# YlxP-like protein and a nanobody: which changes improve the interface?

The target is a YlxP-like protein from Natranaerobiales.

Target sequence: MEVGILEIDISIGGIRSLKEKRKILKSTITRLKNKFNLSVAEVGYHDKWQRATLGVAAVSTDKRYLDKILQKSIDMLEKEGHFELIDYQMYFW

Starting nanobody: QVQLVESGGGLVQAGGSLRLSCAASGSISSIYRMGWYRQAPGKERELVAAITSDGDIDYADSVKGRFTISRDNAKNTVYLQMNSLKPEDTAVYYCNFILTSDISGGIRYRRYWGKGTPVTVSS

Residues are numbered sequentially along each chain as shown. All structures and outcomes here are computed, not measured, and whether any of these designs really binds is unknown.

## 1. Lysine at 33, histidine at 108

What happens with lysine in place of Arg33, in CDR1, and histidine in place of Arg108, in CDR3? The starting model is too uncertain to say what either arginine touches.

The variant ranks better and becomes the incumbent. Lys33 now forms a salt bridge with the target's Asp75, while His108 hydrogen-bonds to the target's Asp87 and packs against Asp87 and Gln89. Lysine's positive charge suits an acidic partner, but arginine is positive too, so charge alone doesn't explain the gain. Nor can it be divided between the two changes.

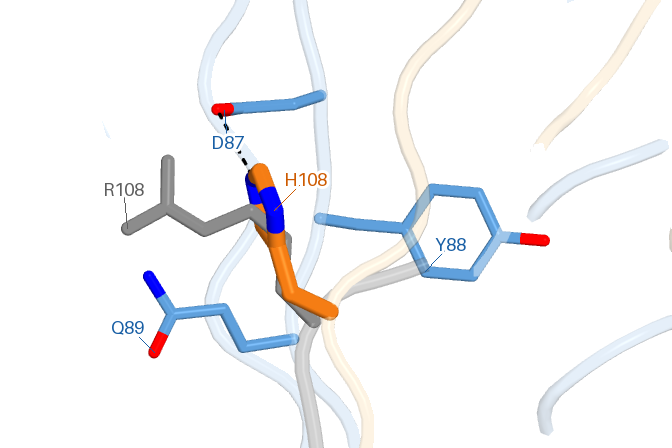
Histidine in place of Arg108, near the target's Asp87, Tyr88 and Gln89; the old side chain is gray, the new one orange and the target's residues blue. Throughout, dashed lines are the polar contacts of just the one model drawn; the discussion ignores those that don't recur across predictions.

## 2. Aspartate at 32, glutamine at 105

In the incumbent, the CDR1 residue Tyr32 packs against the target's Gln71, and Gly105 in CDR3 lightly meets Tyr91 and Phe92 of the target. How does the interface take aspartate in place of Tyr32 together with glutamine in place of Gly105?

Predicted affinity decreases sharply, and the incumbent stays. Neither new residue is placed reliably enough to describe its contacts. Aspartate gives up tyrosine's aromatic surface, which may contribute, but the pair doesn't show which change does the harm.

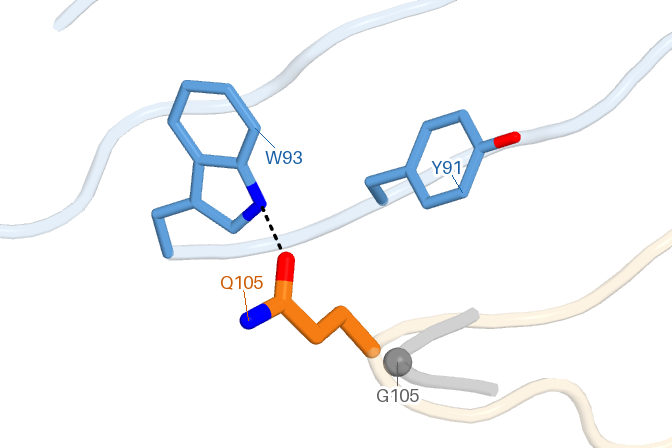
Glutamine in place of Gly105, with the target's Tyr91 and Trp93.

## 3. Isoleucine at 111

Arg111, in CDR3, packs against the target's Glu78, forms a salt bridge with it, and hydrogen-bonds to the backbone of Leu85. Is isoleucine in place of Arg111 worth the loss of that charge pair?

The change is computed to be favorable, and isoleucine is carried forward. Ile111 packs along the target strand, on Leu85, Ile86, Asp87 and Tyr88, and pairs backbone to backbone with Ile86. The binder's Leu47 also comes to pack on the target's Lys79. Probably the wider, largely nonpolar contact more than repays the lost salt bridge.

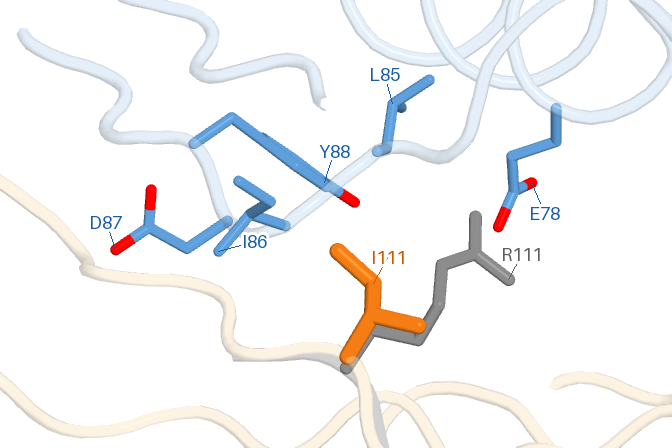
Isoleucine in place of Arg111, with the target's Glu78, Leu85, Ile86, Asp87 and Tyr88.

## 4. Proline at 104, tyrosine at 111

Consider two CDR3 changes to the new incumbent: proline in place of Ser104, which only grazes the target's Tyr91, and tyrosine in place of Ile111, with its packing along Leu85 to Tyr88 and its backbone pairing to Ile86. What do they do together?

This variant is predicted to bind far better, and it becomes the incumbent. Pro104 grazes Tyr91 much as serine did. Tyr111 keeps isoleucine's packing and backbone pairing, and adds packing on the target's Glu78 and a hydrogen bond to it. A large side chain that is both aromatic and polar plausibly suits this mixed surface, although the contacts can't rule out a share for proline.

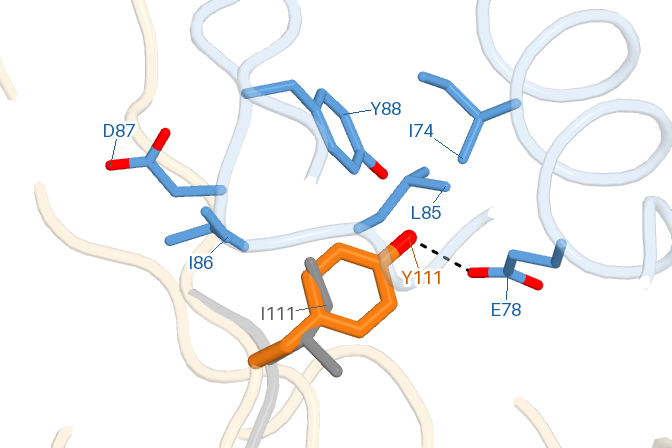
Tyrosine in place of Ile111, with the target's Ile74, Glu78, Leu85, Ile86, Asp87 and Tyr88.

## 5. Tryptophan at 32, glycine at 104

Tyr32 still packs against the target's Gln71, and Pro104 still lies lightly by Tyr91. Does it matter if tryptophan takes the place of Tyr32 and glycine the place of Pro104?

Hardly: the variant ranks about level with the incumbent, which is kept. Trp32 packs on Gln71 as tyrosine did, and Gly104 holds no lasting contact with the target. One aromatic ring seems able to stand in for another here, though two small opposing effects could also cancel.

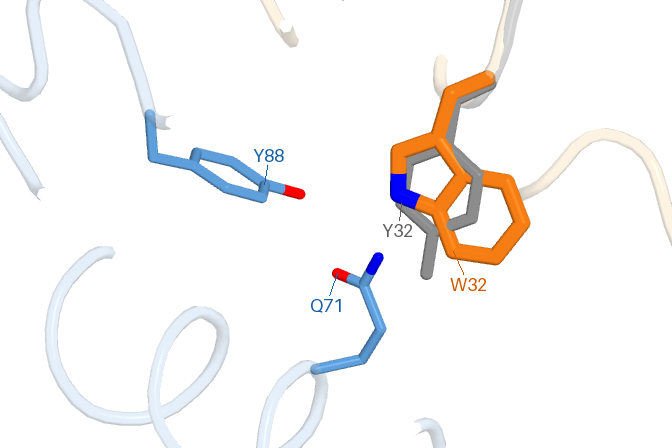
Tryptophan in place of Tyr32, with the target's Gln71 and Tyr88.

## 6. Valine at 105, methionine at 109

Tyr109, in CDR3, hydrogen-bonds to the target's Gln71, packs on Tyr88 and pairs with that residue's backbone. Gly105 lightly touches Met90, Tyr91 and Phe92. What follows from methionine in place of Tyr109 and valine in place of Gly105?

The variant ranks far worse and is not carried forward. Met109 keeps the packing and backbone pairing with Tyr88 but loses the hydrogen bond to Gln71, which its nonpolar side chain is poorly suited to make. Val105 gains packing on Tyr91 and the binder's Ile107 packs on Met90, yet Tyr32 loses Gln71 and Ile103 loses Tyr91. The two changes' shares remain unknown.

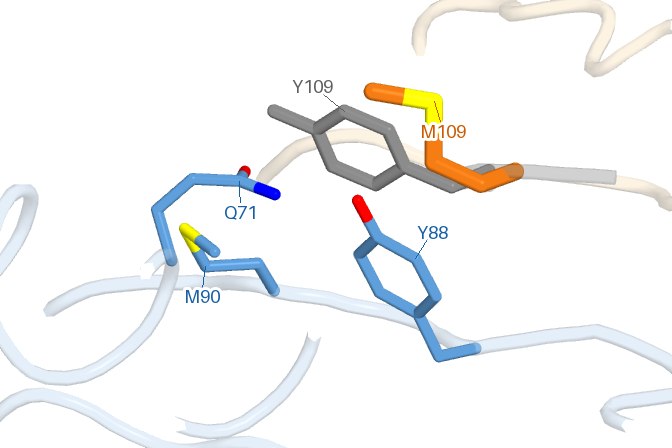
Methionine in place of Tyr109, with the target's Gln71, Tyr88 and Met90.

## 7. Arginine at 108, glutamate at 111

His108 hydrogen-bonds to the target's Asp87 and packs on Asp87 and Gln89; Tyr111 hydrogen-bonds to Glu78 and packs from Glu78 across to Tyr88. Can arginine in place of His108 make up for glutamate in place of Tyr111?

The pair is expected to hurt, and badly, so the incumbent stands. Arg108 does form a salt bridge with Asp87 and packs on Gln89. Glu111, however, puts a negative charge close to the target's Glu78 and packs only on Glu78 and Tyr88, while Lys33 loses its salt bridge with Glu78. Repulsion between like charges is a likely part of the cost.

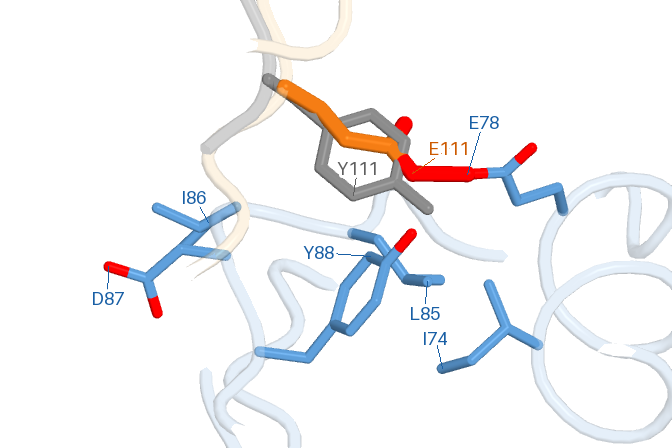
Glutamate in place of Tyr111, with the target's Ile74, Glu78, Leu85, Ile86, Asp87 and Tyr88.

## 8. Proline at 105, lysine at 111

If a negative charge is one option beside Glu78, a positive one is another. How does lysine fare in place of Tyr111, with its broad packing and hydrogen bond to Glu78, when proline also replaces the lightly touching Gly105?

Predicted affinity decreases by a large margin, and neither change is kept. Lys111 forms the salt bridge with the target's Glu78 and keeps the backbone pairing with Ile86, but its packing shrinks to Leu85. Pro105 packs on Tyr91, whereas Ile103 gives up its packing on Gln89 and Tyr91. The charge pair apparently doesn't replace the tyrosine's broad contact, though proline may share the blame.

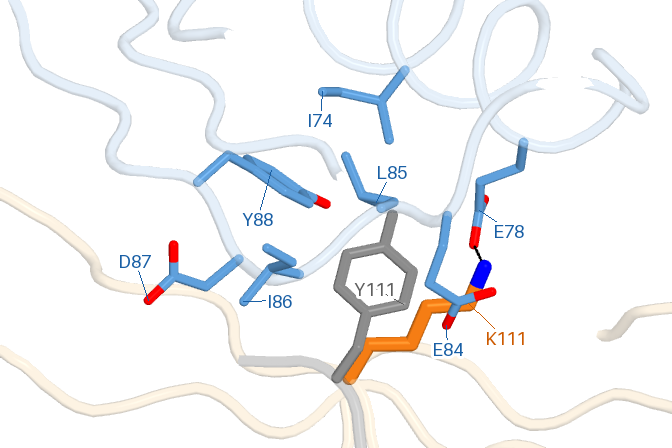
Lysine in place of Tyr111, with the target's Ile74, Glu78, Glu84, Leu85, Ile86, Asp87 and Tyr88.

## 9. Arginine at 33, leucine at 111

Lys33 bridges the target's Asp75 and Glu78, two acids on one helix. Suppose arginine replaces Lys33 while leucine replaces Tyr111, the residue that packs along the strand and hydrogen-bonds to Glu78. Does keeping a positive charge and a greasy side chain suffice?

It doesn't: the variant is computed to be strongly unfavorable, and the incumbent remains. Arg33 keeps the salt bridge with Glu78 but not the one with Asp75. Leu111 packs on Leu85, Ile86 and Tyr88, without tyrosine's reach to Glu78. Both losses fit the decline, but the pair can't apportion it.

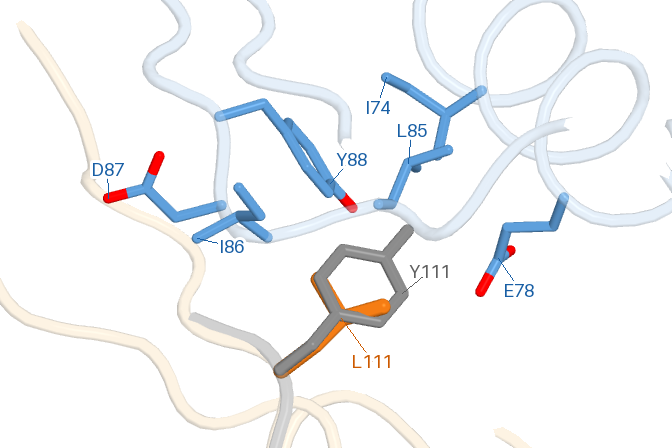
Leucine in place of Tyr111, with the target's Ile74, Glu78, Leu85, Ile86, Asp87 and Tyr88.

## 10. Histidine at 109

Tyr109 joins a hydrogen bond to the target's Gln71 with packing and backbone pairing at Tyr88. Could histidine in place of Tyr109, also a polar ring, do the same work?

The variant ranks far worse, and tyrosine stays. His109 retains the packing and backbone pairing and even hydrogen-bonds to Tyr88, but it no longer reaches Gln71. Histidine's smaller size may explain that loss, and with a single change made, the drop belongs to this position.

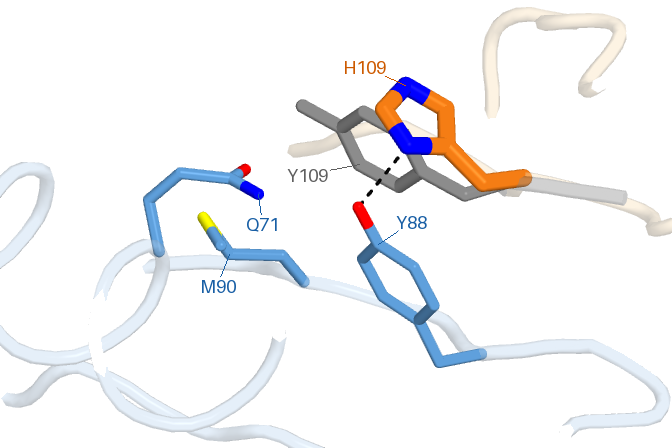
Histidine in place of Tyr109, with the target's Gln71, Tyr88 and Met90.

## 11. Valine at 103

Ile103, in CDR3, packs on the target's Gln89 and Tyr91. What does trimming it slightly, with valine in place of Ile103, do to the prediction?

Almost nothing; the two designs rank about equal, and the incumbent is retained. Val103 touches Gln89 and Tyr91 only lightly, and the binder's Trp113 loses its packing on Glu84. Valine is still nonpolar and only a little smaller, which may be why the change is tolerated.

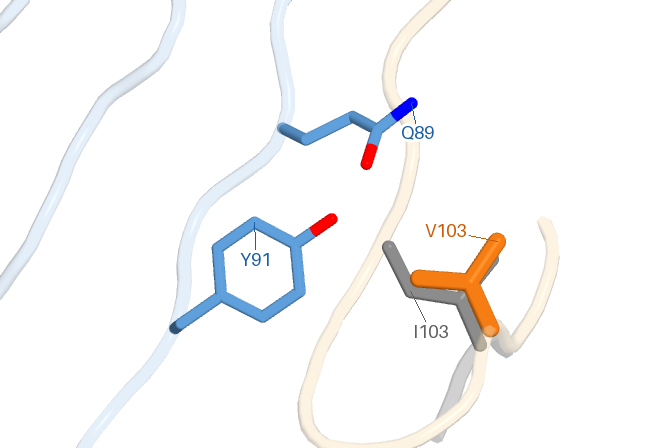
Valine in place of Ile103, with the target's Gln89 and Tyr91.

## 12. Isoleucine at 106 and 109

Gly106 lies lightly against the target's Met90 and Tyr91, beside the Tyr109 that holds Gln71 and Tyr88. What if isoleucine replaces both Gly106 and Tyr109?

The double change is predicted to bind far worse and goes no further. Neither isoleucine has a dependable position in the model, so there are no new contacts to interpret. Isoleucine's side chain cannot hydrogen-bond to Gln71 as tyrosine does, but the added bulk at 106 could matter as well.

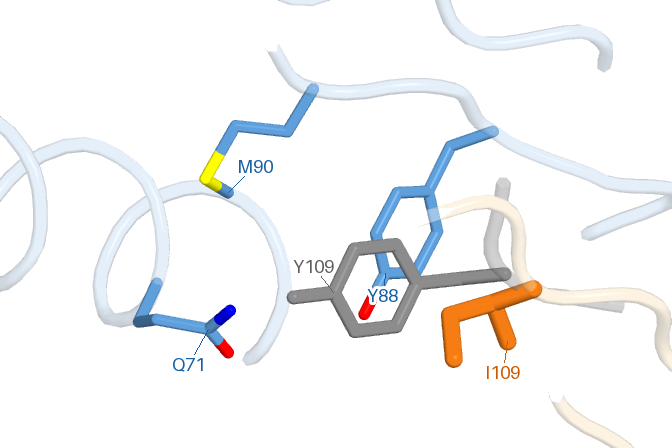
Isoleucine in place of Tyr109, with the target's Gln71, Tyr88 and Met90.

## 13. Histidine at 33

Lys33 carries salt bridges to the target's Asp75 and Glu78. Would histidine in place of Lys33 preserve them?

No, and the predicted loss is large; lysine is kept. His33 settles into no lasting contact with the target, while Tyr32 trades its packing on Gln71 for a hydrogen bond to it. Histidine is shorter than lysine and often uncharged, so it is a weaker partner for two acids, which fits the result.

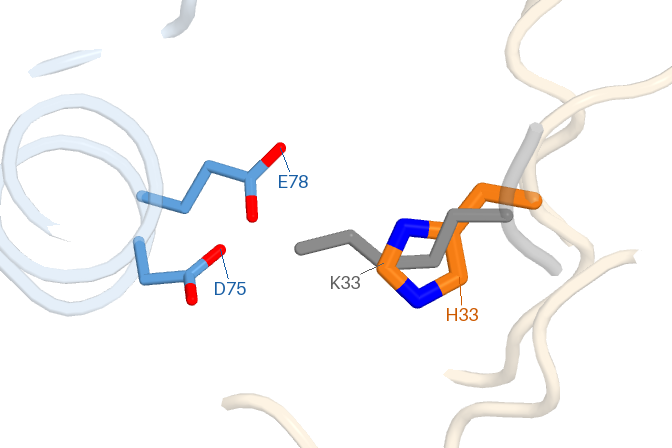
Histidine in place of Lys33, with the target's Asp75 and Glu78.

## 14. Leucine at 111, alone

Now leucine replaces Tyr111 while Lys33 stays. How much of tyrosine's value, from its packing on Glu78 through Tyr88 and its hydrogen bond to Glu78, can leucine supply?

Not all of it: the variant ranks worse, plainly though not drastically, and the incumbent holds. Leu111 packs on Leu85, Ile86 and Tyr88 and keeps the backbone pairing, but loses contact with Glu78; the binder's Arg45 also loses its salt bridge with Glu84. Leucine has no polar group to offer Glu78. The steeper fall when Arg33 accompanied this leucine suggests that arginine at 33 adds a cost.

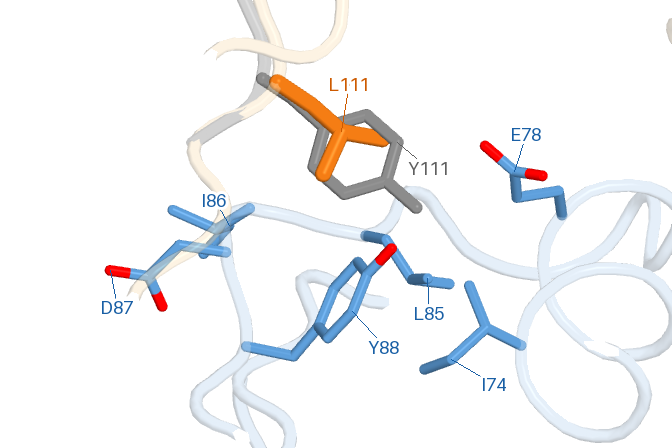
Leucine in place of Tyr111, tested alone, with the target's Ile74, Glu78, Leu85, Ile86, Asp87 and Tyr88.

## 15. Arginine at 109

Can a long, charged side chain serve where Tyr109 hydrogen-bonds to the target's Gln71 and packs on Tyr88? The change is arginine in place of Tyr109.

It ranks about the same, so the incumbent is neither beaten nor replaced. Arg109 hydrogen-bonds to both Gln71 and Tyr88 and keeps the packing and backbone pairing. Tyr32 gains a hydrogen bond to Gln71, while Ile103 loses its packing on Tyr91. Keeping the link to Gln71 probably matters more here than keeping an aromatic ring.

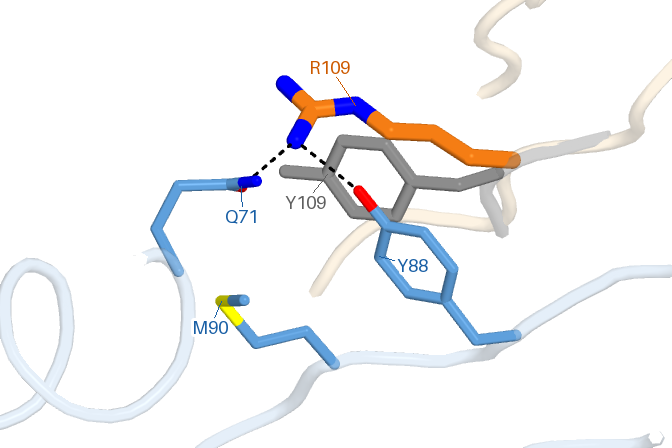
Arginine in place of Tyr109, with the target's Gln71, Tyr88 and Met90.

## 16. Arginine at 111, alone

Tyr111 packs on the target's Glu78, Leu85, Ile86, Asp87 and Tyr88 and hydrogen-bonds to Glu78. With the rest of the incumbent in place, is arginine an adequate substitute for Tyr111?

The change is computed to be highly unfavorable, and tyrosine remains. Arg111 forms a salt bridge with Glu78, hydrogen-bonds to the backbone of Leu85 and keeps the pairing with Ile86, but its packing is confined to Glu78. The likely cost is the lost contact along the strand, which the charge pair doesn't repay.

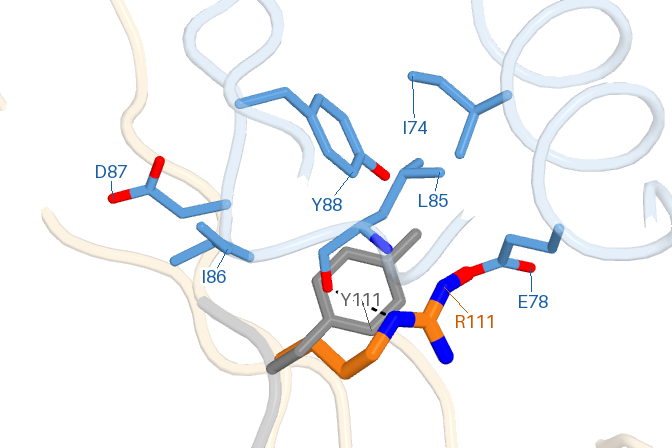
Arginine in place of Tyr111, tested alone, with the target's Ile74, Glu78, Leu85, Ile86, Asp87 and Tyr88.

## 17. Threonine at 33, arginine at 111

Finally for these two positions, threonine replaces Lys33, which bridges the target's Asp75 and Glu78, and arginine replaces Tyr111, with its broad packing. Can the new arginine cover for the missing lysine?

The variant is predicted to bind far worse, and the incumbent is unchanged. Thr33, uncharged and short, makes no lasting contact with the target. Arg111 keeps a salt bridge with Glu78 but loses tyrosine's packing and the backbone pairing. Since arginine at 111 is already costly by itself, how much threonine adds is unclear.

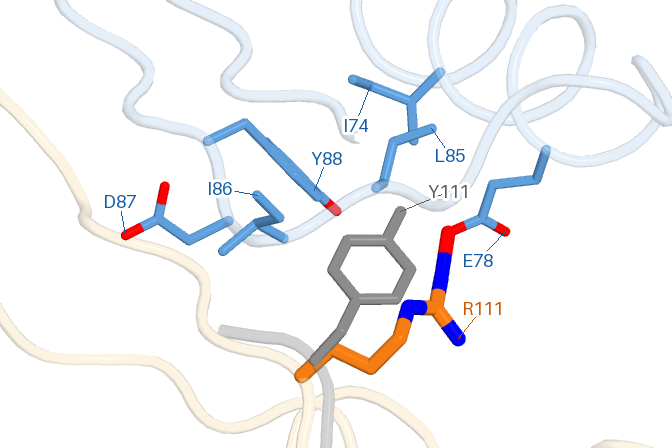
Arginine in place of Tyr111, tested with threonine at 33, beside the target's Ile74, Glu78, Leu85, Ile86, Asp87 and Tyr88.

## The best design and what the target wants

The best-ranked design is the variant with Pro104 and Tyr111, which also carries Lys33 and His108. It ranks far better than the start.

Final nanobody: QVQLVESGGGLVQAGGSLRLSCAASGSISSIYKMGWYRQAPGKERELVAAITSDGDIDYADSVKGRFTISRDNAKNTVYLQMNSLKPEDTAVYYCNFILTSDIPGGIHYRYYWGKGTPVTVSS

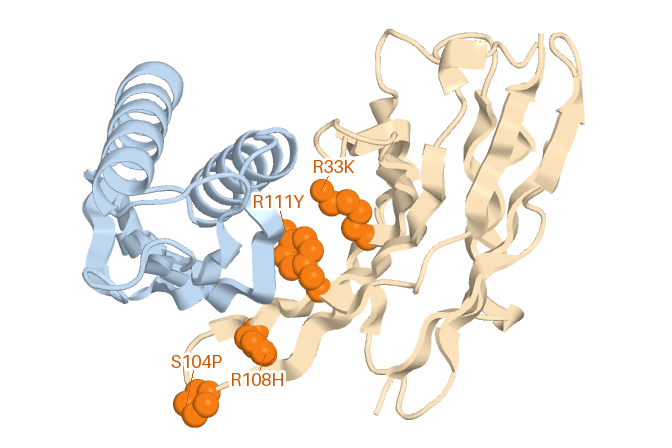
The whole final complex, with the target pale blue, the binder pale orange and the side chains that differ from the start shown as orange spheres.

The predictions favor a CDR3 that lies along the target's strand from Leu85 to Tyr91, with CDR1 reaching the helix that holds Gln71, Asp75 and Glu78. Position 111 gives the clearest lesson. It wants a large aromatic side chain that packs along the strand and has a polar group for Glu78. Leucine falls short, and arginine falls much further despite its salt bridge; lysine and glutamate also do badly, though only in company with other changes.

Position 109 wants a side chain that reaches Gln71 while packing on Tyr88: tyrosine and arginine serve about equally, histidine does not. Position 33 favors lysine, which can face both Asp75 and Glu78; histidine is a poor replacement, and arginine appears to be a lesser one.

Other positions are more forgiving or less certain. Valine is tolerated at 103, and tryptophan at 32 looks acceptable. His108 makes good contacts with Asp87 and Gln89, but its own contribution is never isolated. Larger residues at glycines 105 and 106 appear only in variants that fare far worse, always beside another change, so keeping the glycines is the cautious choice. Above all, the predictions advise against trading broad packing along the strand for a single salt bridge, and against placing a negative charge beside Glu78.